Designing a nanobody against a Desulfoluna Hpt domain

The target was the histidine phosphotransfer (Hpt) domain of a signal transduction histidine kinase from Desulfoluna, and the binder was a nanobody (VHH) facing a mostly helical site. All structures and changes in binding were computed predictions, and none was confirmed by measurement. Residues are numbered sequentially along each chain, not by an antibody scheme.

Target sequence: MDLKAIGEDLGLEESEFLEIVELFLETAEADITRLKQAIDGHDMQTLTEAAHSLKGSAGNLGFTEIYRLSKEIETAAREHTLDSLGPVLDSIETLKGDIQDALNAKTA

Starting nanobody: QLQLVESGGGLVQAGGSMRLSCAASGTIENVLVGWHRQAPGKQRELVAKIFIGWTRYDDSVKGRFTISRDNTKNTVYLQMNSLKVEDTAVYYCAAIVRAGGRRDYWGQGTQVTVSS

The predicted pose of the binder on its target:
Amino acid sequence: MDLKAIGEDLGLEESEFLEIVELFLETAEADITRLKQAIDGHDMQTLTEAAHSLKGSAGNLGFTEIYRLSKEIETAAREHTLDSLGPVLDSIETLKGDIQDALNAKTA
Amino acid sequence: QLQLVESGGGLVQAGGSMRLSCAASGTIENVLVGWHRQAPGKQRELVAKIFIGWTRYDDSVKGRFTISRDNTKNTVYLQMNSLKVEDTAVYYCAAIVRAGGRRDYWGQGTQVTVSS
Repeated sequence: MDLKAIGEDLGLEESEFLEIVELFLETAEADITRLKQAIDGHDMQTLTEAAHSLKGSAGNLGFTEIYRLSKEIETAAREHTLDSLGPVLDSIETLKGDIQDALNAKTA
Repeated sequence: QLQLVESGGGLVQAGGSMRLSCAASGTIENVLVGWHRQAPGKQRELVAKIFIGWTRYDDSVKGRFTISRDNTKNTVYLQMNSLKVEDTAVYYCAAIVRAGGRRDYWGQGTQVTVSS
């Protein structure tokens, strides 16, 4: 994962983008927690809101796979089709971990 | 298509304060937004930028200007304090939207004139 190149596509210096990635990882963790709680509680409004938030932040930062998976969750919430979201969340958490590893490699 | 409209500019005495607004036609919650300015005869320069809770400022305005966002109004603000004559410029709001393909959006600008 090339965080420098992703940030350059936004017109950001690498150091600026790494700070934004740190913020993204914090907000993504909160959104993922909300997704899990909403699925467990069958709270479709919260599920839609958390998926929309994660989709927006990931999409605008260029994390396109998290964007695609978050969009899938948002669609599923609006269609009330929650049965298959476990693997989708697992994939999002794996991708978030990959971003965290890339950030750690740049700031260690 | 996102539209951006700046407002709040005008004439102010040096040492005074002014707040600019950048109203967006759609959500800007997870959008990188910046304030830029262009003084007569100069190139446009970045003043401040915001993404979620992250902010950055040009050194010439640090401690005097504050960028903020109100997501319920889809509006980004630039609070300008301790204004100097060299802050005189047309101020532009800009947004970079990448979800669904990168697009850059600019407002029409609002004039700020600081008199001594």

One side of the target site offered the acidic D9, E16 and E19 among the hydrophobic L10, L12, I20 and L23, with G11 and L12 in a loop. The other side comprised H52, S53, G56, S57, G59, N60, L61 and Y67, a helical surface rich in small side chains. The nanobody's CDR1 lay against target G56, S57, N60 and L12, its CDR2 mainly covered the stretch from L12 to L23, and its CDR3 reached from D9 to Y67. Each variant was made from the current lead, meaning the best design so far, and compared with it.

1. Under L32W/W54M, predicted affinity for the target fell sharply. In the starting nanobody, L32 in CDR1 rested against target L12, while W54 in CDR2 covered target E16, E19 and I20 and hydrogen-bonded to E19. The variant could not be placed reliably on the target. Tryptophan may have been too bulky at position 32, and methionine lacks the indole's hydrogen-bond donor, but the two effects could not be separated.

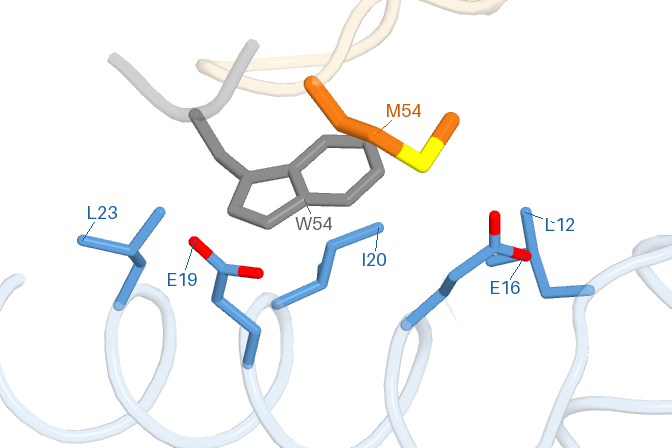
The W54M swap near target E16, E19 and I20, with the old side chain in gray, the new one in orange and target residues in blue. In every panel, a dashed line is a polar contact in that particular model; the description keeps to bonds found in a majority of the models.

2. G53A/A99F appeared to have little effect on modelled binding. Binder position 53 in CDR2 only grazed target L23, before and after. In CDR3, F99 kept alanine's contacts with target G59 and Y67 and leaned on N60, but lost the backbone hydrogen bond to that residue. Binder N30 also lost its bond to the backbone of target S53. Added packing may have offset the lost bonds, and the starting design remained the current lead.

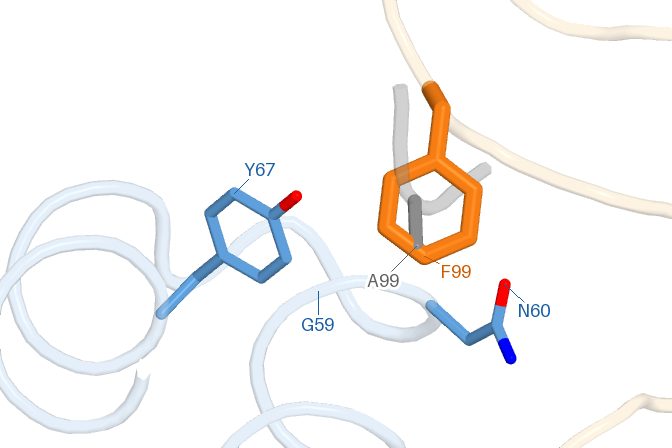
The A99F swap beside target G59, N60 and Y67.

3. Per the model, F51Y/W54Y probably lowered affinity a great deal. Both CDR2 positions stayed aromatic, yet no dependable binding arrangement emerged. Binder F51 had sat against target I20 and L61, a greasy setting where an added hydroxyl could be costly. Tyrosine at position 54 might also have failed to reproduce tryptophan's broad contact and its bond to target E19. Either swap could have been responsible.

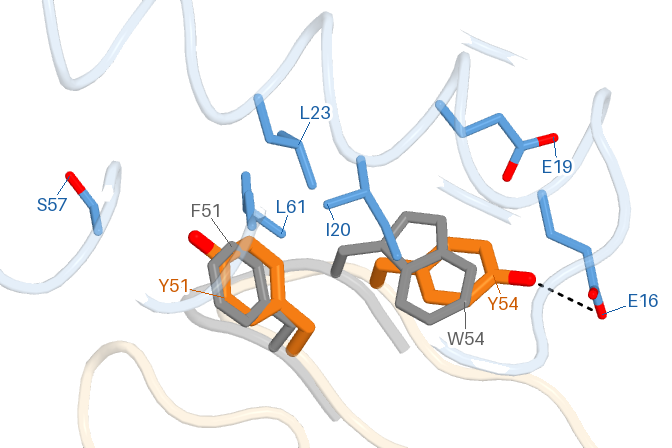
The F51Y/W54Y swaps among target E16, E19, I20 and L61.

4. G53T/A99V, compared with the current lead, produced tighter predicted binding. Binder T53 still only brushed target L23. V99 packed against target G59, N60 and Y67 and, unlike phenylalanine, kept the backbone hydrogen bond to N60. Its neighbor R98 gained contact with target G62 and a bond to the L61 backbone, although binder N30 lost its bond to target S53. Valine plausibly added packing without displacing the loop, but neither swap was tested alone. Both were carried forward.

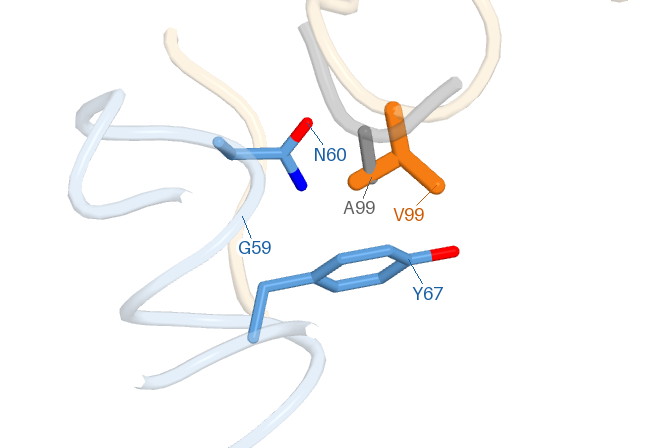
The A99V swap beside target G59, N60 and Y67.

5. Under N30Y, predicted affinity went up. This CDR1 asparagine had touched target G56 and S57 and made a backbone hydrogen bond to N60. Tyrosine retained all of that and added both packing and a hydrogen bond with target S53. Glycine and serine leave a helix surface open, which probably gave the flat ring room to lie against it. Y30 joined the current lead.

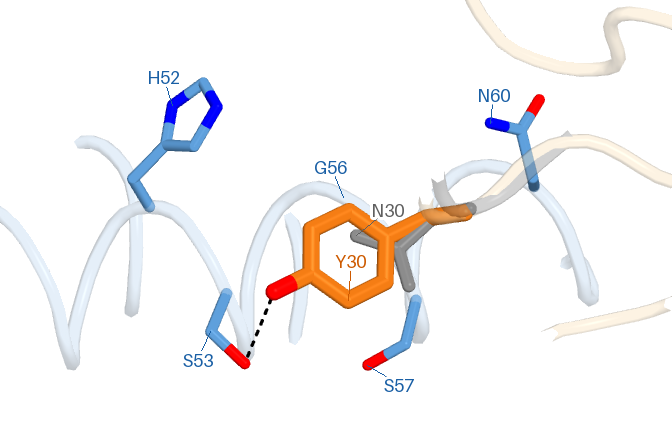
The N30Y swap facing target S53, G56, S57 and N60.

6. Y30G appeared to impair modelled binding severely. With no side chain, binder position 30 lost its contacts with target S53, G56 and S57, leaving only the backbone hydrogen bond to N60. The result suggested that this bond could not stand in for side-chain packing. Glycine may also have made CDR1 more flexible.

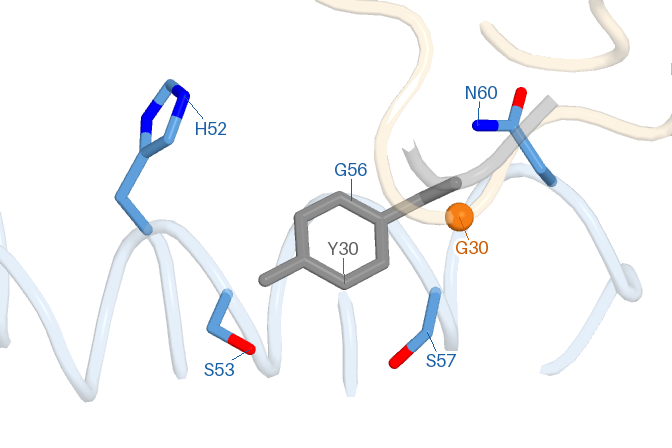
The Y30G swap facing target S53, G56, S57 and N60.

7. Per the model, I52E/I96P probably left affinity about where it was. In CDR2, I52 had touched target L23, whereas glutamate found no stable partner. In CDR3, proline preserved isoleucine's packing against target L10. Binder Y30 shifted from target S53 and G56 toward T27, while binder E29 and R98 gained hydrogen bonds with target N60 and D9, respectively. Gains and losses may have balanced, and neither swap was kept.

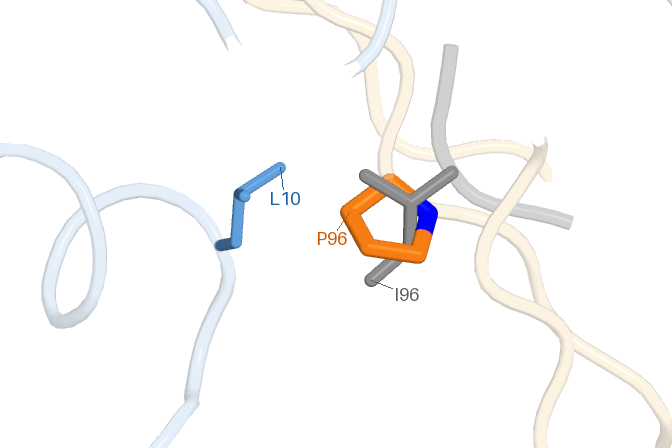
The I96P swap next to target L10.

8. Y30N/I96T, set against the current lead, gave looser predicted binding. The restored N30 hydrogen-bonded to the backbone of target S53 but lacked tyrosine's packing against that residue. The smaller, more polar T96 scarcely reached target L10. Since tyrosine had beaten asparagine as a single swap, the reversal likely explained at least part of the loss.

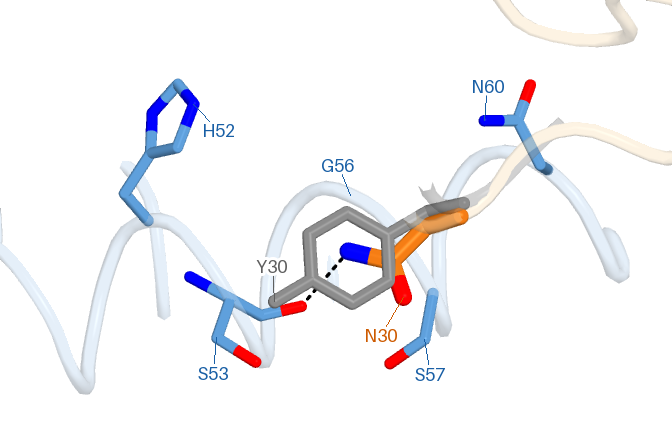
The Y30N swap facing target S53, G56, S57 and N60.

9. Under I96Y, computed affinity rose. Direct contacts did not explain this, because isoleucine had packed against target L10 and tyrosine only skimmed L10 and N60. The benefit may have come from adjustments nearby: binder L32 now reached target L10, and binder R102 formed a salt bridge with target D9. Binder R98 gained a hydrogen bond to the target's backbone at D9, while giving up one at I6 and its packing against D9 and G62. Y96 was carried forward.

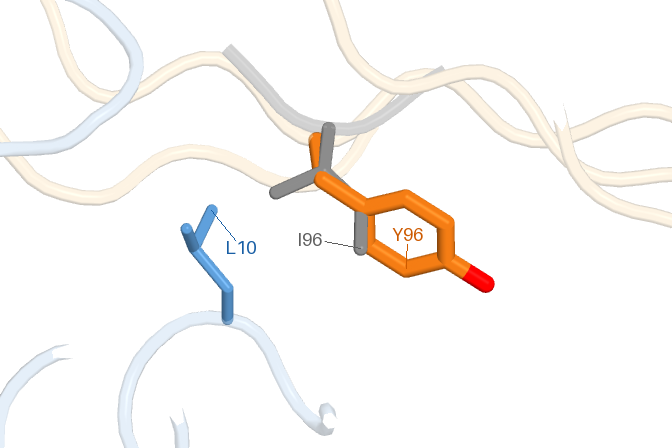
The I96Y swap next to target L10.

10. Y30G, now made alongside Y96, again appeared to weaken predicted binding greatly. The backbone hydrogen bond to target N60 survived, but packing against S53, G56 and S57 vanished. In this current lead, Y30 showed no hydrogen bond to target S53, so its value probably lay more in the ring than in the hydroxyl.

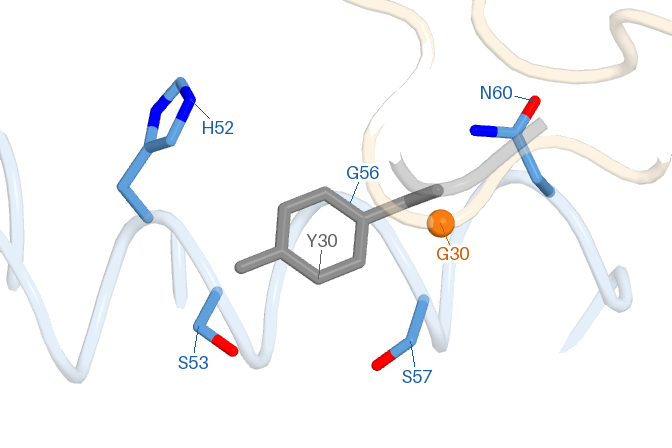
The Y30G swap alongside target H52, S53, G56, S57 and N60.

11. Per the model, L32N/F51L probably cost a large amount of affinity. Binder L32 had nestled against target L10 and L12, but the polar asparagine kept only a glancing contact with L10. Binder L51 held on to target I20 and L61 but no longer reached S57. Binder Y30 lost contacts with target S53 and N60, and the salt bridge from binder R56 to target E19 broke. New packing by binder W54 and R98 evidently did not make up for thinning two hydrophobic contacts at once.

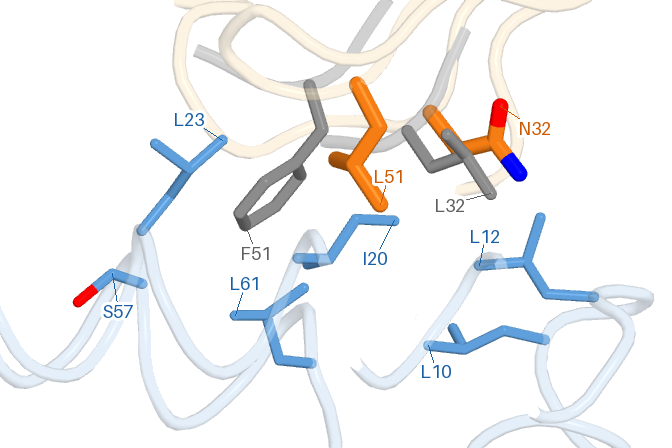
The L32N/F51L swaps among target L10, L12, I20, S57 and L61.

12. F51S/R56K, compared with the current lead, produced far looser predicted binding. No trustworthy complex was obtained, so only the old contacts offered clues. Serine removed the ring that had spanned target I20, S57 and L61. Lysine kept the positive charge that paired with target E19, though with different reach and geometry. Losing the ring seemed the likelier cause, but R56K was never tested alone.

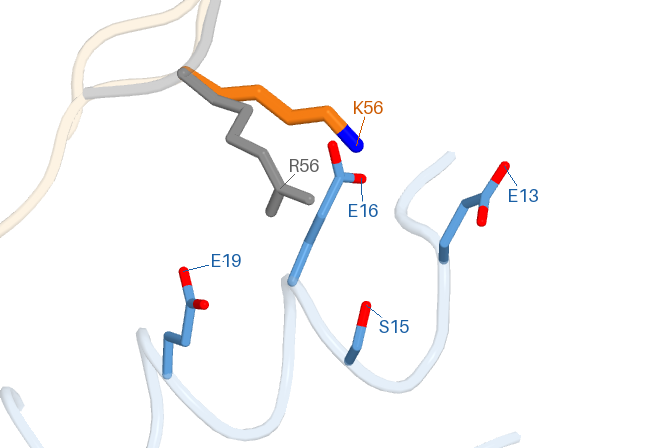
The R56K swap, overlaid on the earlier design's pose, near target E13, S15, E16 and E19.

13. Under V97L, predicted affinity went down. Both valine and leucine at this CDR3 position made only marginal contact with target N60, so the contacts offered no explanation. One possibility was that the beta-branched valine better supported the loop carrying binder R98 and V99.

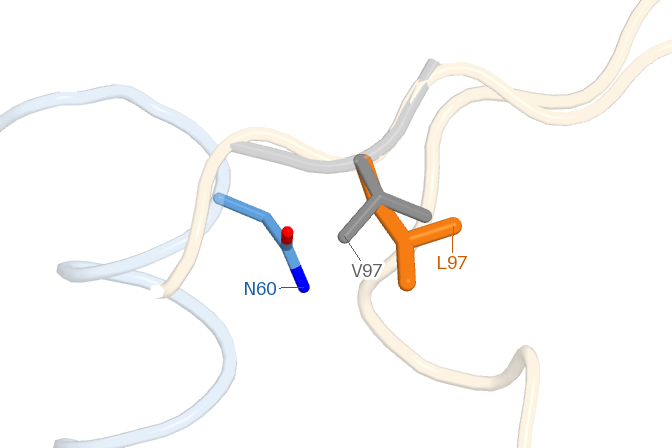
The V97L swap near target N60.

14. K49D appeared to impair binding in the model. This CDR2 lysine had lain against target L12 and formed a salt bridge with E16. The shorter aspartate hardly met L12 and lost the bridge, bringing a negative charge toward an acidic surface that probably repelled it. Binder R56 also traded its salt bridge with target E19 for a hydrogen bond to the G11 backbone, while binder W54 picked up contact with target L12.

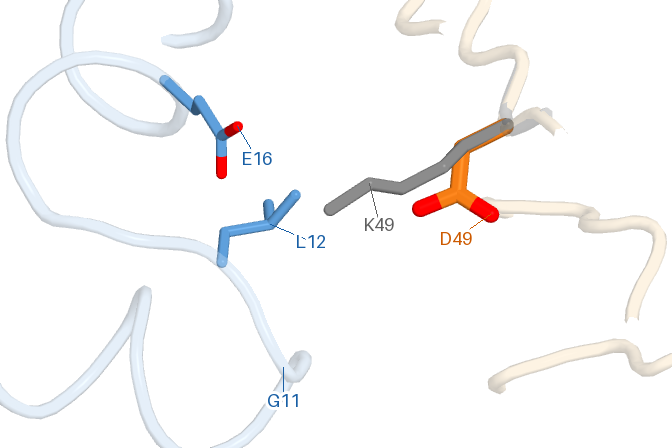
The K49D swap beside target G11, L12 and E16.

15. Per the model, F51L alone probably lowered affinity. Where phenylalanine had bridged target I20, S57 and L61, leucine touched only I20. Binder Y30 lost its backbone bond to target N60, and binder L32 slipped off target L10. Hydrophobicity alone thus seemed insufficient without the ring's size and shape. The drop was smaller than with L32N/F51L, implying that L32N had added harm of its own.

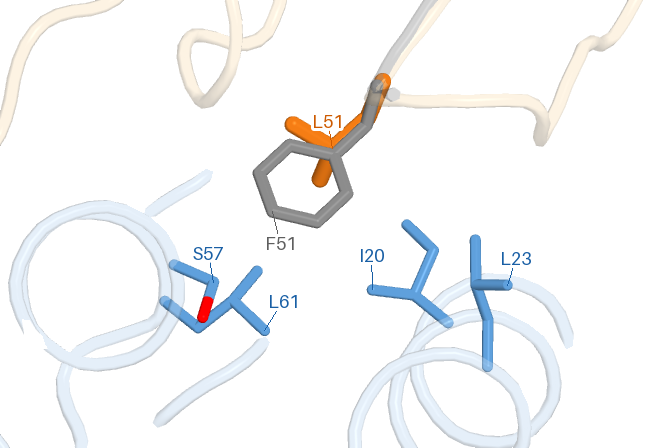
The F51L swap among target I20, L23, S57 and L61.

16. V31Y/V99N, relative to the current lead, gave much looser predicted binding. In CDR1, Y31 pressed against target N60, which valine had only brushed. In CDR3, N99 kept contact with target G59 and made a backbone-to-backbone hydrogen bond with it, but let go of N60 and Y67. Binder R98 lost its hydrogen bonds with target D9 and N60. Either crowding by the ring or the polar replacement at position 99 could have unsettled CDR3.

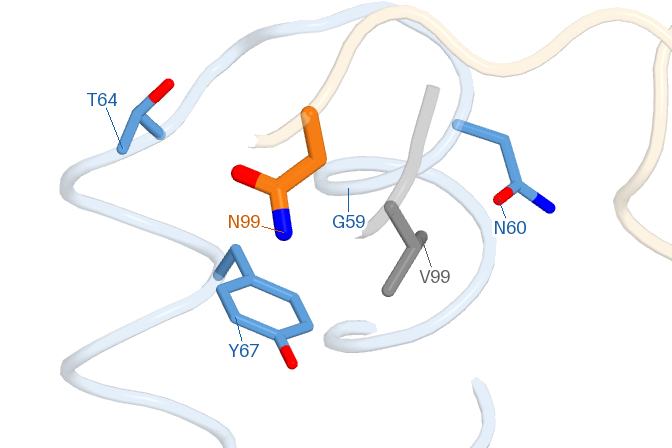
The V99N swap beside target G59, N60, T64 and Y67.

17. Under V31E, computed affinity declined. Glutamate turned a faint contact with target N60 into a hydrogen bond, and the backbone of binder Y96 also bonded to N60. However, binder Y30 and V99 lost their backbone bonds to that residue, and binder R98 stopped packing against it. The new bonds apparently displaced a more favorable arrangement, and the swap was not kept.

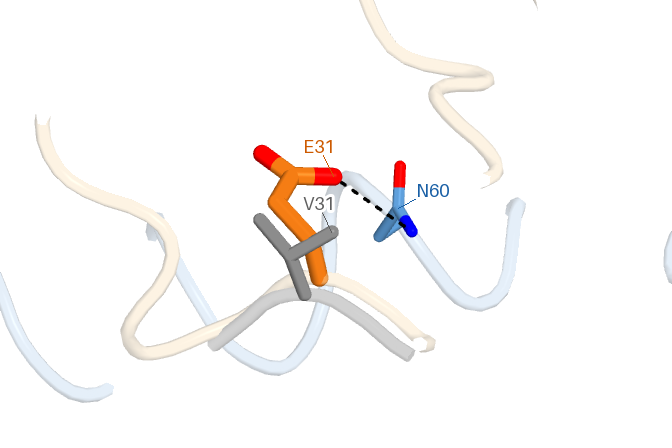
The V31E swap near target N60.

The best design overall was variant 9, which carried N30Y/G53T/I96Y/A99V. It was predicted to bind far better than the starting nanobody, and its interface was modelled with confidence.

Final nanobody: QLQLVESGGGLVQAGGSMRLSCAASGTIEYVLVGWHRQAPGKQRELVAKIFITWTRYDDSVKGRFTISRDNTKNTVYLQMNSLKVEDTAVYYCAAYVRVGGRRDYWGQGTQVTVSS

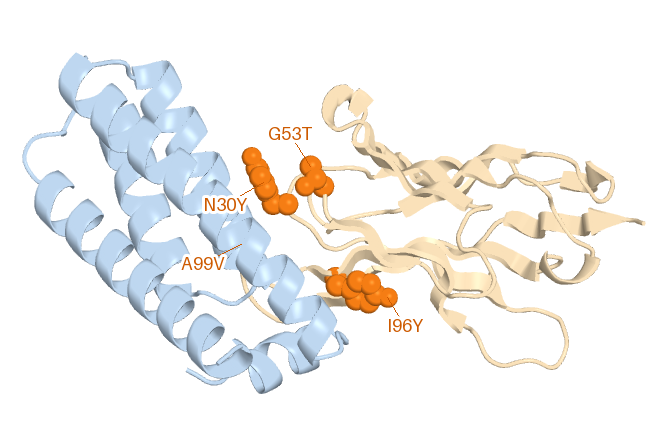
The whole final complex, with the target in pale blue, the binder in pale orange and the side chains that differ from the start as orange spheres.

For this target, the predictions favored aromatic and aliphatic packing bordered by positive charge. They preferred tyrosine at binder position 30 over target S53, G56 and S57, phenylalanine at 51 against I20 and L61, and leucine at 32 against L10 and L12. Binder W54 covered target E16, E19 and I20, though it was only ever replaced together with another residue. In CDR3, the predictions favored tyrosine at 96 and valine at 97, both perhaps acting indirectly, and a compact hydrophobic valine at 99, whose gain was not separated from that of T53.

The preferred design also matched the target's acids with basic side chains: binder K49 with target E16, R56 with E19, and R98 and R102 with D9. It held target N60 through the backbones of binder residues 30, 98 and 99. The predictions argued against shrinking the rings at 30 and 51, making position 32 polar, reversing the charge at 49, or giving position 31 a larger side chain that competed for target N60.